# Reviewing a minibinder against ferrous iron transport protein A

This site on ferrous iron transport protein A from Enterococcaceae posed a mixed chemical problem. Its helices and strands presented leucine, isoleucine and valine side chains right beside aspartates, serines and an arginine, so a binder had to cover greasy surface without stranding polar groups.

Target sequence: MLTLESAKVNQTYIVEELHAEGDLKRHLTDLGMKKKAKVALIVLNRDSGIVSFSHSRVALDRSILRLISISEIEEDTENWQVLNDLKVGEMGRVIAIHGTGAIKRRLMDMGITRGTEIYIRKTAPLGDPIEINLRGYELTLRKSEAELVLVTPLNEEKEHEK

Starting 73-residue minibinder: SNYNPPPKGPIALIPYYYMMEAIRLGKDVKKAIKIYKEALKADEEAEKNGLSDEEIAKIASKYFRQMREILNQ

Backbone model:
């Protein structure tokens, strides 16, 4: 059975079951750790890991990571993707930023925060760097930065309006 | 009214539940409370100083180990 302890770092999974008991189970569920929730293991060391889910980021002991059963995301149930995978002319809304605190803080200082809409203006021939539009401003991101930004693509219905 | 909800920072959440388990079992309760209070301060410092997730995980691991020592008595 696949659990968060065995998850690939920075890969998003679906929660299948939380085998915790009592008040811990209730609180994790209230924070959004429940069946069908999306979850990512951000850091894993010998004793613990940082887990991102919903709007929460929590350090969990490895023994608790073993209690969280997960499955890989099916294509038809998930439209989240990294910003780097959007094509020129597409728009996405920021869901989360994965990675280290320094890089995350830099991206947030640039205005890349949850709920922000990002438009892909240009990409270099090799896909790095990427020029984006954010709140009316142009920014340039490296591929390594864009790969840390999780987005949901925005509705294509407005494509023909301009 | 005085309400004691679980902490919201990433470090102290699991120490809170380990402290509650130590209280339920009657295992070194004063020490468990002390460790939890230190974890709360660690969350405040981590937020204030913008610590990375790797740094936060290291700090959390220390408190998890201390609590496990109490619970394994």
């Amino acid at each position: 059975m696949l659990t968060l302890e065995s998850a690939k770092v920075n890969q998003t999974y679906i929660v299948e079951e939380l085998h915790a008991e009592g008040d811990l189970k209730r609180h994790l569920t209230d924070l959004g750790m429940k069946k069908k929730a999306k979850v990512a293991l951000i850091v894993l060391n010998r004793d613990s890991g940082i887990v991102s889910f919903s709007h929460s980021r929590v350090a969990l002991d490895r023994s608790i990571l073993r209690l969280i059963s997960i499955s890989e995301i099916e294509e038809d149930t998930e439209n989240w993707q990294v910003l780097n995978d959007l094509k020129v002319g597409e728009m996405g809304r920021v869901i989360a930023i994965h990675g280290t605190g320094a890089i995350k803080r830099r991206l947030m200082d640039m205005g890349i925060t949850r709920g922000t809409e990002i438009y892909i203006r240009k990409t270099a021939p090799l896909g790095d760097p990427i020029e984006i539009n954010l709140r009316g401003y142009e920014l340039t991101l490296r591929k390594s930065e864009a790969e840390l930004v999780l987005v949901t693509p925005l509705n294509e219905e407005k494509e023909h309006e301009k | 009214s005085n309400y004691n909800p679980p902490p919201k920072g990433p470090i102290a959440l699991i120490p809170y539940y380990y402290m509650m388990e130590a209280i339920r079992l009657g295992k070194d309760v004063k020490k468990a409370i002390k460790i939890y209070k230190e974890a709360l301060k660690a969350d405040e410092e981590a937020e204030k100083n913008g610590l990375s997730d790797e740094e936060i995980a290291k700090i959390a691991s220390k408190y998890f180990r201390q609590m496990r020592e109490i619970l394994n008595q």

Every structure and outcome described here came from computational prediction, and none was measured in an experiment.

## 1. Y18R/F64Y

The first mutant changed binder Tyr18, which hydrogen-bonded to target Asp61, and binder Phe64, which lay against target Ser48, Ala59, Leu60 and Asp61. The pair was predicted to impair binding severely. No reliable pose emerged, so contacts could not explain the loss, and the starting design stayed.

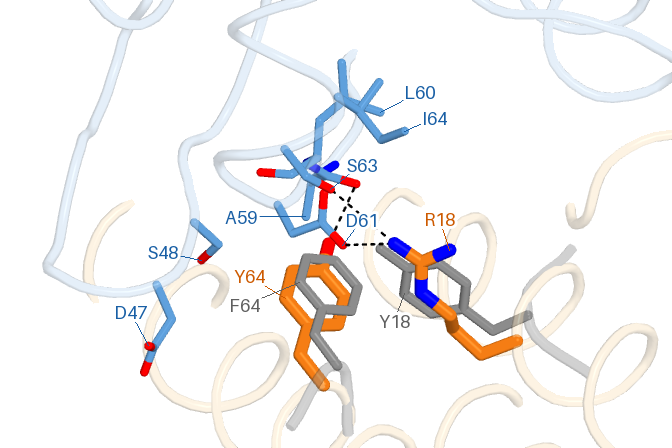
Y18R/F64Y near target Ser48, Ala59, Leu60 and Asp61, with old side chains gray, new ones orange and target residues blue. Each close-up shows one of several predicted models, with close polar atoms joined by dashes; the text follows the consensus of the predictions, so the two can differ.

## 2. I14F

Binder Ile14, in the first helix, rested on target Leu60 and Ile64. Phenylalanine here was predicted to impair binding. The ring additionally reached target Leu24 and Asp61, but binder Ile56 lost target Ile50, suggesting that the extra bulk disturbed the fit elsewhere.

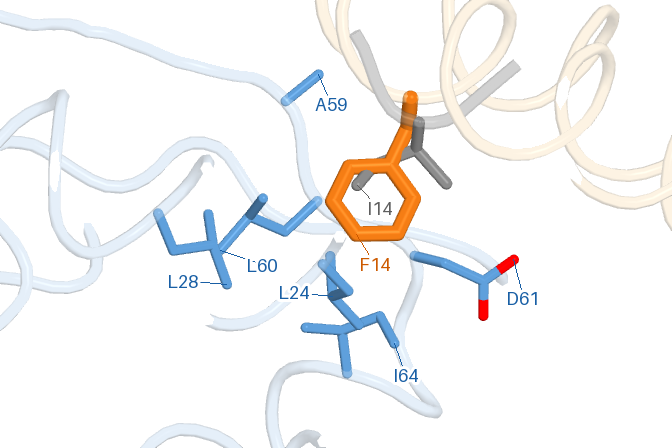
I14F among target Leu24, Leu60, Asp61 and Ile64.

## 3. A57L/R68H

In the binder's third helix, Ala57 touched target Ile50 and made a backbone hydrogen bond to target Ser48, while Arg68 formed a salt bridge with target Asp61. Together the edits were predicted to improve binding, and both were carried forward.

Binder Leu57 spread across target Val43, Leu44, Asn45, Ser48, Gly49 and Ile50, and binder His68 hydrogen-bonded to target Asp61. Leucine plausibly buried strand surface that a methyl group could not reach, although this mutant did not separate the two edits.

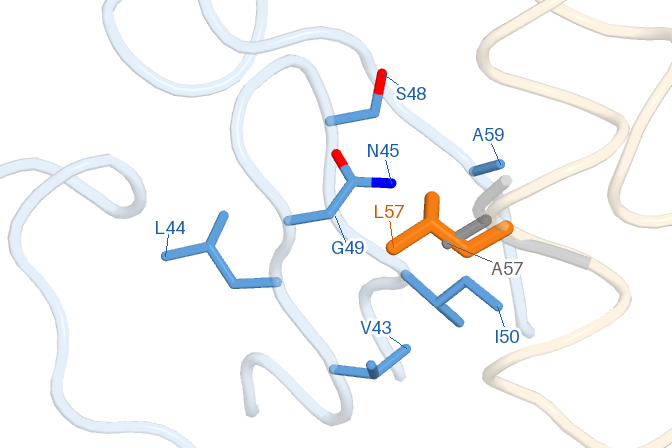
A57L against target Val43, Leu44, Asn45, Ser48 and Ile50.

## 4. Y17H/K58E

Binder Tyr17 contacted target Asp23, Leu24 and His27 and hydrogen-bonded to the backbone of that aspartate; binder Lys58 had no lasting partner. This mutant was predicted to improve binding and became the best design so far.

Binder His17 kept only target Leu24, and Glu58 made no stable contact either, so the contacts did not explain the gain. A smaller ring or the altered charge may have helped.

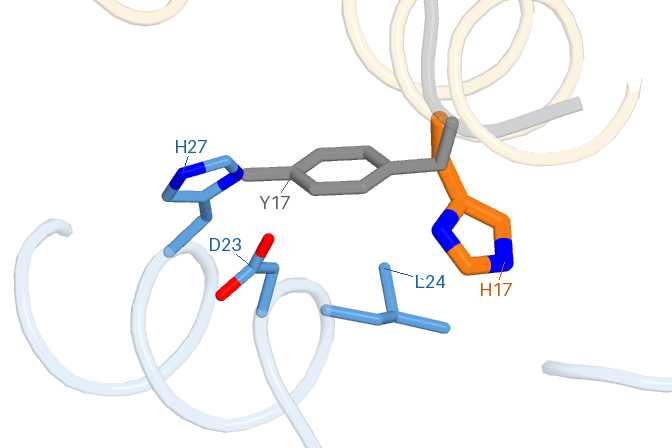
Y17H beside target Asp23, Leu24 and His27.

## 5. I14N

Asparagine replaced binder Ile14, still seated on target Leu60 and Ile64. The edit was predicted to impair binding and was dropped. The new side chain kept target Leu60 and hydrogen-bonded to the backbone of target Asp61, but lost Ile64. That bond may not have repaid the cost of stripping water from an amide in greasy surroundings.

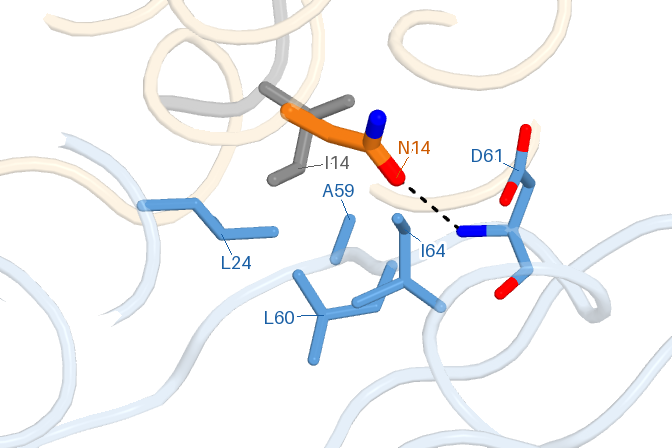
I14N near target Leu60, Asp61 and Ile64.

## 6. F64N/H68R

Binder Phe64 covered target Ser48 and Ala59 through Asp61, and binder His68 hydrogen-bonded to that aspartate. Replacing both was predicted to impair binding greatly. Binder Asn64 touched and hydrogen-bonded to target Asp61 alone, while Arg68 regained its salt bridge. Lost aromatic cover was a likely cause, but the arginine could also have contributed.

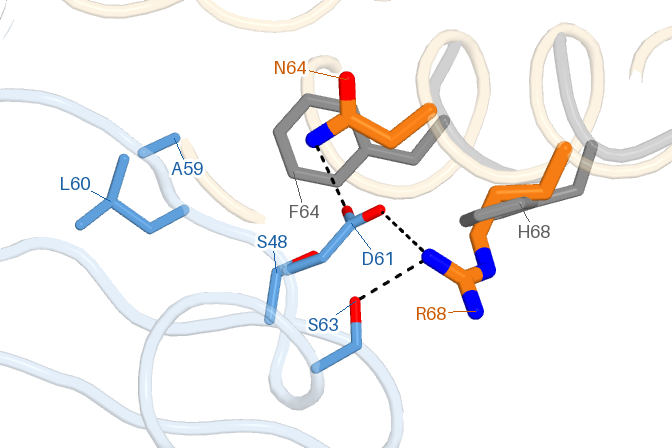
F64N/H68R with target Ser48, Ala59, Leu60 and Asp61.

## 7. Y18D/F64H

This mutant altered binder Tyr18, which leaned on and hydrogen-bonded to target Asp61, along with Phe64 on the target's strands. It was predicted to impair binding.

Binder Asp18 found no stable partner, whereas His64 stayed on target Ala59, Leu60 and Asp61 and hydrogen-bonded to target Ser48. Histidine's flat ring may have partly stood in for phenylalanine, while the new carboxylate may have been repelled by target Asp61.

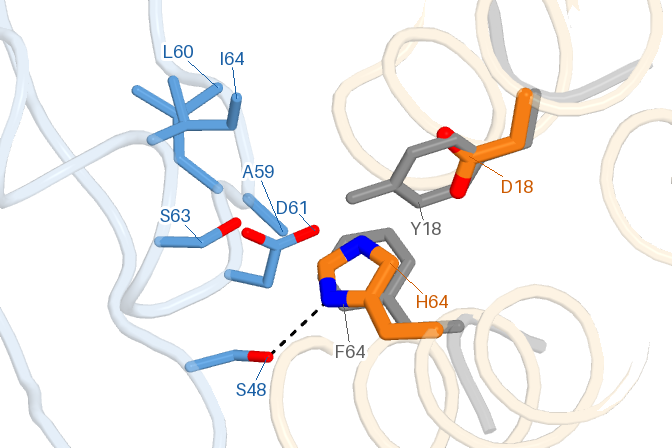
Y18D/F64H around target Ser48, Ala59, Leu60 and Asp61.

## 8. D53M/F64R

Binder Asp53, which touched target Ile50 and paired with the charge of target Arg57, was edited together with the strand-covering Phe64. The combination was predicted to impair binding sharply.

Binder Met53 lay against target Ile42, Ile50 and Arg57 without the salt bridge. Binder Arg64 bridged to target Asp47 and Asp61 but left Ser48, Ala59 and Leu60, and binder His68 lost its hydrogen bond. The new charge pairs apparently could not replace what was surrendered.

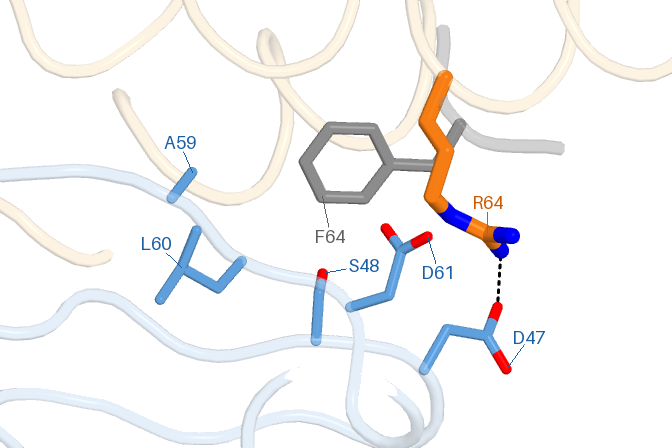
F64R near target Asp47, Ala59, Leu60 and Asp61.

## 9. F64N/R65H

Here binder Phe64, on the target's strands, changed along with its neighbour Arg65, which formed a salt bridge with target Asp47. These edits were predicted to impair binding heavily. Binder Asn64 only grazed target Ser48, Ala59 and Asp61, and His65 held no contact. The missing ring, the missing bridge or both could have been responsible.

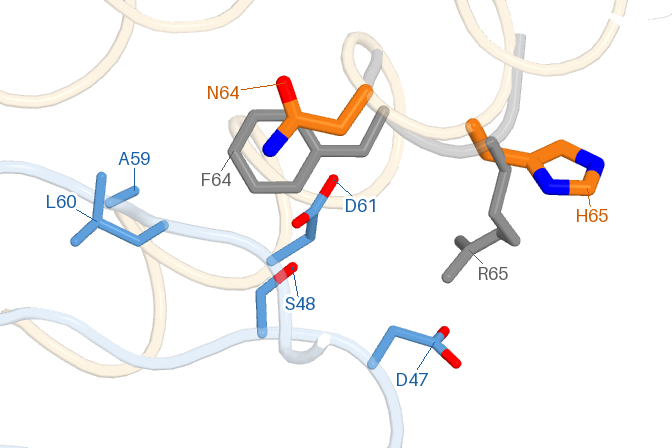
F64N/R65H beside target Asp47, Ser48, Ala59 and Asp61.

## 10. I14G

Glycine removed the side chain with which binder Ile14 met target Leu60 and Ile64. This was predicted to improve binding, and the edit joined the best design so far.

Binder Gly14 merely brushed target Ala59 and Ile64, but binder Leu13 gained target His27 and Leu28, and binder Tyr3 gained target Arg26. Since phenylalanine and asparagine had both fared worse than isoleucine, a reasonable inference was that this spot tolerated bulk and polarity poorly, and emptying it let neighbouring residues settle.

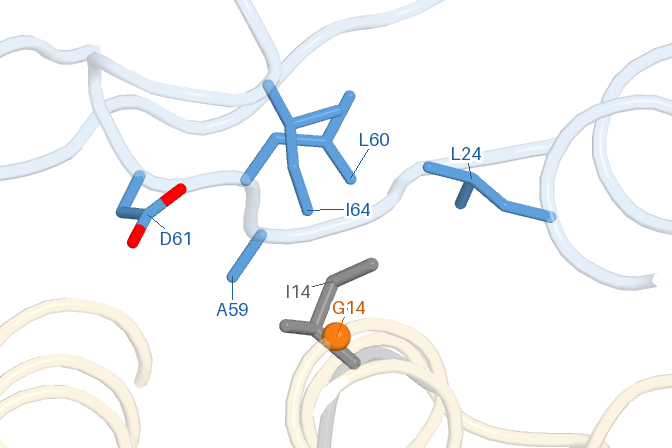
I14G facing target Ala59, Leu60 and Ile64.

## 11. H68R

Binder His68, hydrogen-bonded to target Asp61, reverted to arginine. This edit alone was predicted to impair binding severely. Binder Arg68 formed salt bridges with target Asp47 and Asp61; elsewhere, binder Tyr18 gained a hydrogen bond to target Ser63 and binder His17 lost target Ile64.

These contacts did not readily explain so large a loss, though the longer side chain may have shifted the binder. The result suggested that histidine had contributed to the gain in mutant 3.

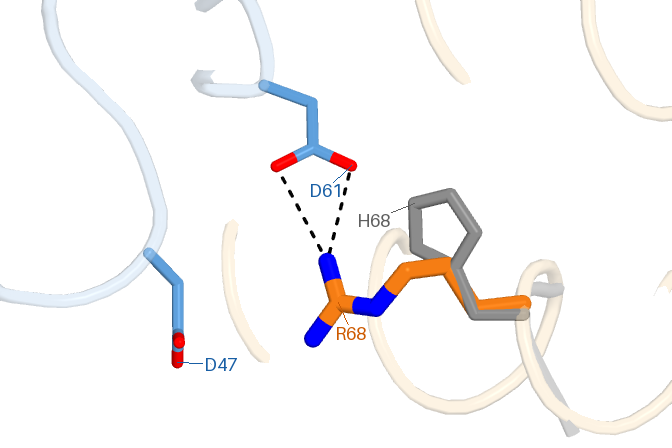
H68R with target Asp47 and Asp61.

## 12. P5V/Y18F

Binder Pro5, in the opening loop, skimmed target His27, while binder Tyr18 hydrogen-bonded to target Asp61 and rested on it and Ile64. The mutant was predicted to impair binding greatly.

Binder Val5 had no stable contact, Phe18 kept only its packing against target Asp61, and binder Tyr3 lost target Arg26, His27 and Asp30. Removing the hydroxyl and loosening a loop stiffened by proline were both plausible causes.

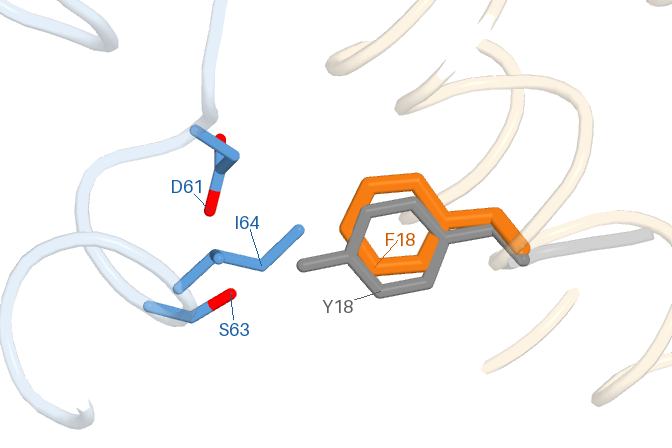
Y18F near target Asp61, Ser63 and Ile64.

## 13. P5K/L13F

Binder Pro5, lightly touching target His27, changed together with Leu13, which sat against target His27, Leu28 and Val58. The two edits were predicted to impair binding by a wide margin.

Binder Lys5 found no partner. Binder Phe13 added target Leu24, Leu31 and Leu60, yet binder Tyr3 again lost its hold on the target helix. Either edit might have displaced the loop.

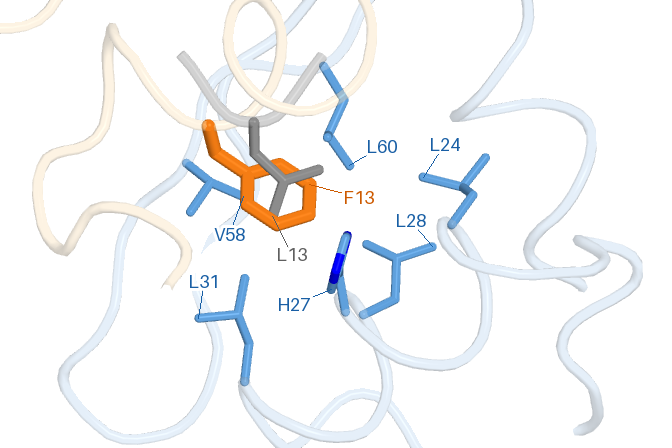
L13F among target Leu24, His27, Leu28, Leu31, Val58 and Leu60.

## 14. L13F/H68R

Binder Leu13, on target His27, Leu28 and Val58, was next replaced alongside His68, the partner of target Asp61. This too was predicted to impair binding sharply.

Binder Phe13 made the same broad contacts, Arg68 had none that lasted, and binder Tyr3 and Asn4 lost target His27. Because H68R had been very damaging alone, phenylalanine's share remained uncertain.

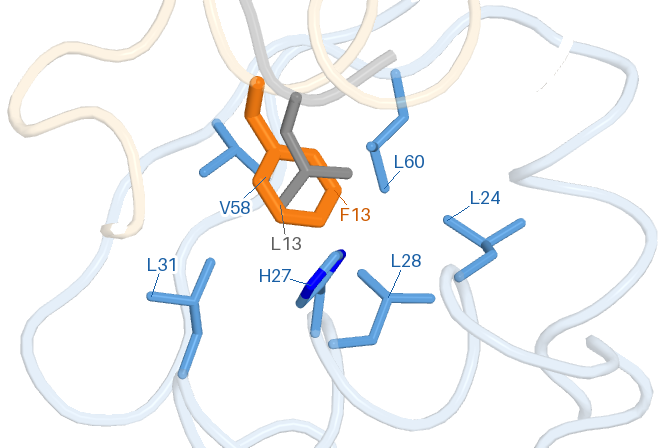
L13F beside target His27, Leu28, Leu31 and Val58.

## 15. L13F/F64M

These edits replaced binder Leu13, between the target's helix and Val58, and binder Phe64, over target Ser48 and Ala59 through Asp61. They were predicted to impair binding heavily.

Binder Phe13 added target Leu31 and Leu60, but Met64 retained only target Ala59. Binder Tyr3 lost its contacts even with Pro5 intact, hinting that a ring at position 13 crowded the loop.

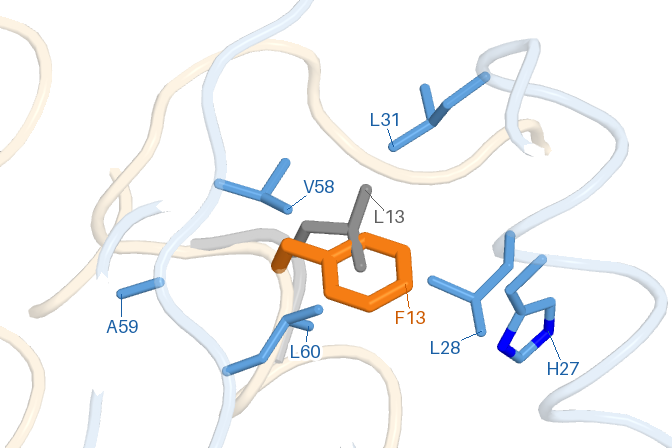
L13F near target His27, Leu28, Leu31 and Val58, with the old binder laid onto the new pose.

## 16. F64M/H68R

Binder Phe64 and His68 converged on target Asp61, one by packing and the other by a hydrogen bond. Editing both was predicted to impair binding severely, leaving the best design so far unchanged.

Binder Met64 reached target Ala59, Leu60 and Asp61 but not Ser48, and binder Arg68 bridged to target Asp47 and Asp61. A flexible chain may have covered the strands less well than a ring, though arginine alone could have accounted for the loss.

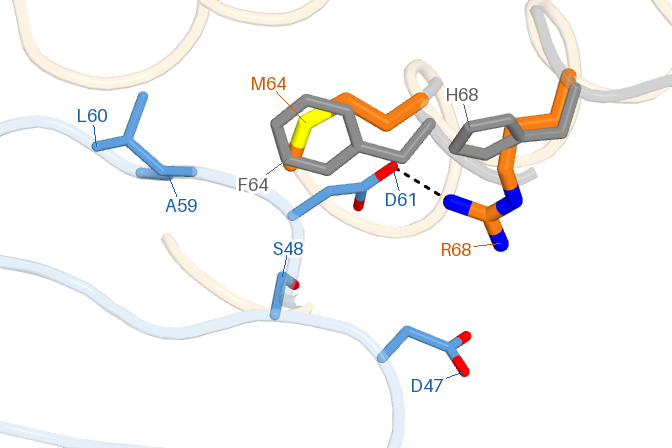
F64M/H68R with target Asp47, Ser48, Ala59, Leu60 and Asp61.

## The final design and what the target wants

The best design overall was mutant 10, carrying I14G/Y17H/A57L/K58E/R68H. Together these edits were predicted to improve binding greatly over the start, with a confidently modelled interface.

Final sequence: SNYNPPPKGPIALGPYHYMMEAIRLGKDVKKAIKIYKEALKADEEAEKNGLSDEEILEIASKYFRQMHEILNQ

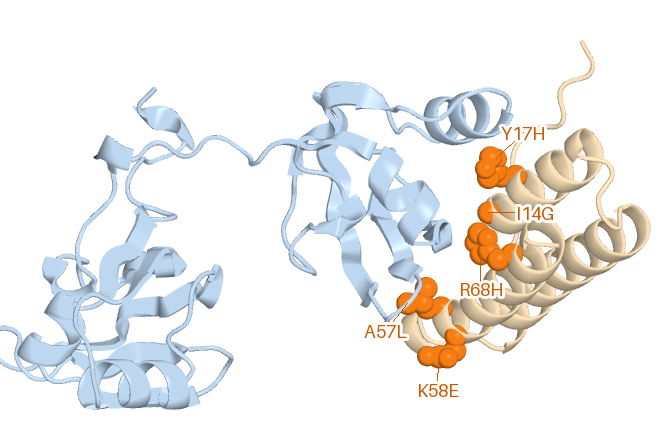
The final complex, with the target pale blue, the binder pale orange and side chains that differ from the start as orange spheres.

Along the target's strands, the predictions favored hydrophobic cover from binder Leu57 and Phe64, although neither position was edited alone. Polar contacts bordered that cover: binder Asp53 with target Arg57, Ser61 with target Asn45 and Ser48, and Arg65 with target Asp47. At target Asp61, the favored partners were binder Tyr18 and His68, both making hydrogen bonds.

Toward the target's helices, the predictions favored glycine at binder position 14, in a design with leucine at 13, histidine at 17, and binder Tyr3, Asn4, Pro6 and Tyr16 gathered around target His27.

They disfavored arginine at binder position 68 and phenylalanine or asparagine at 14, as well as every combination that replaced Phe64, Tyr18 or Pro5 or enlarged Leu13. Extra contacts or salt bridges at one position often came with losses elsewhere, and were a poor guide to predicted binding.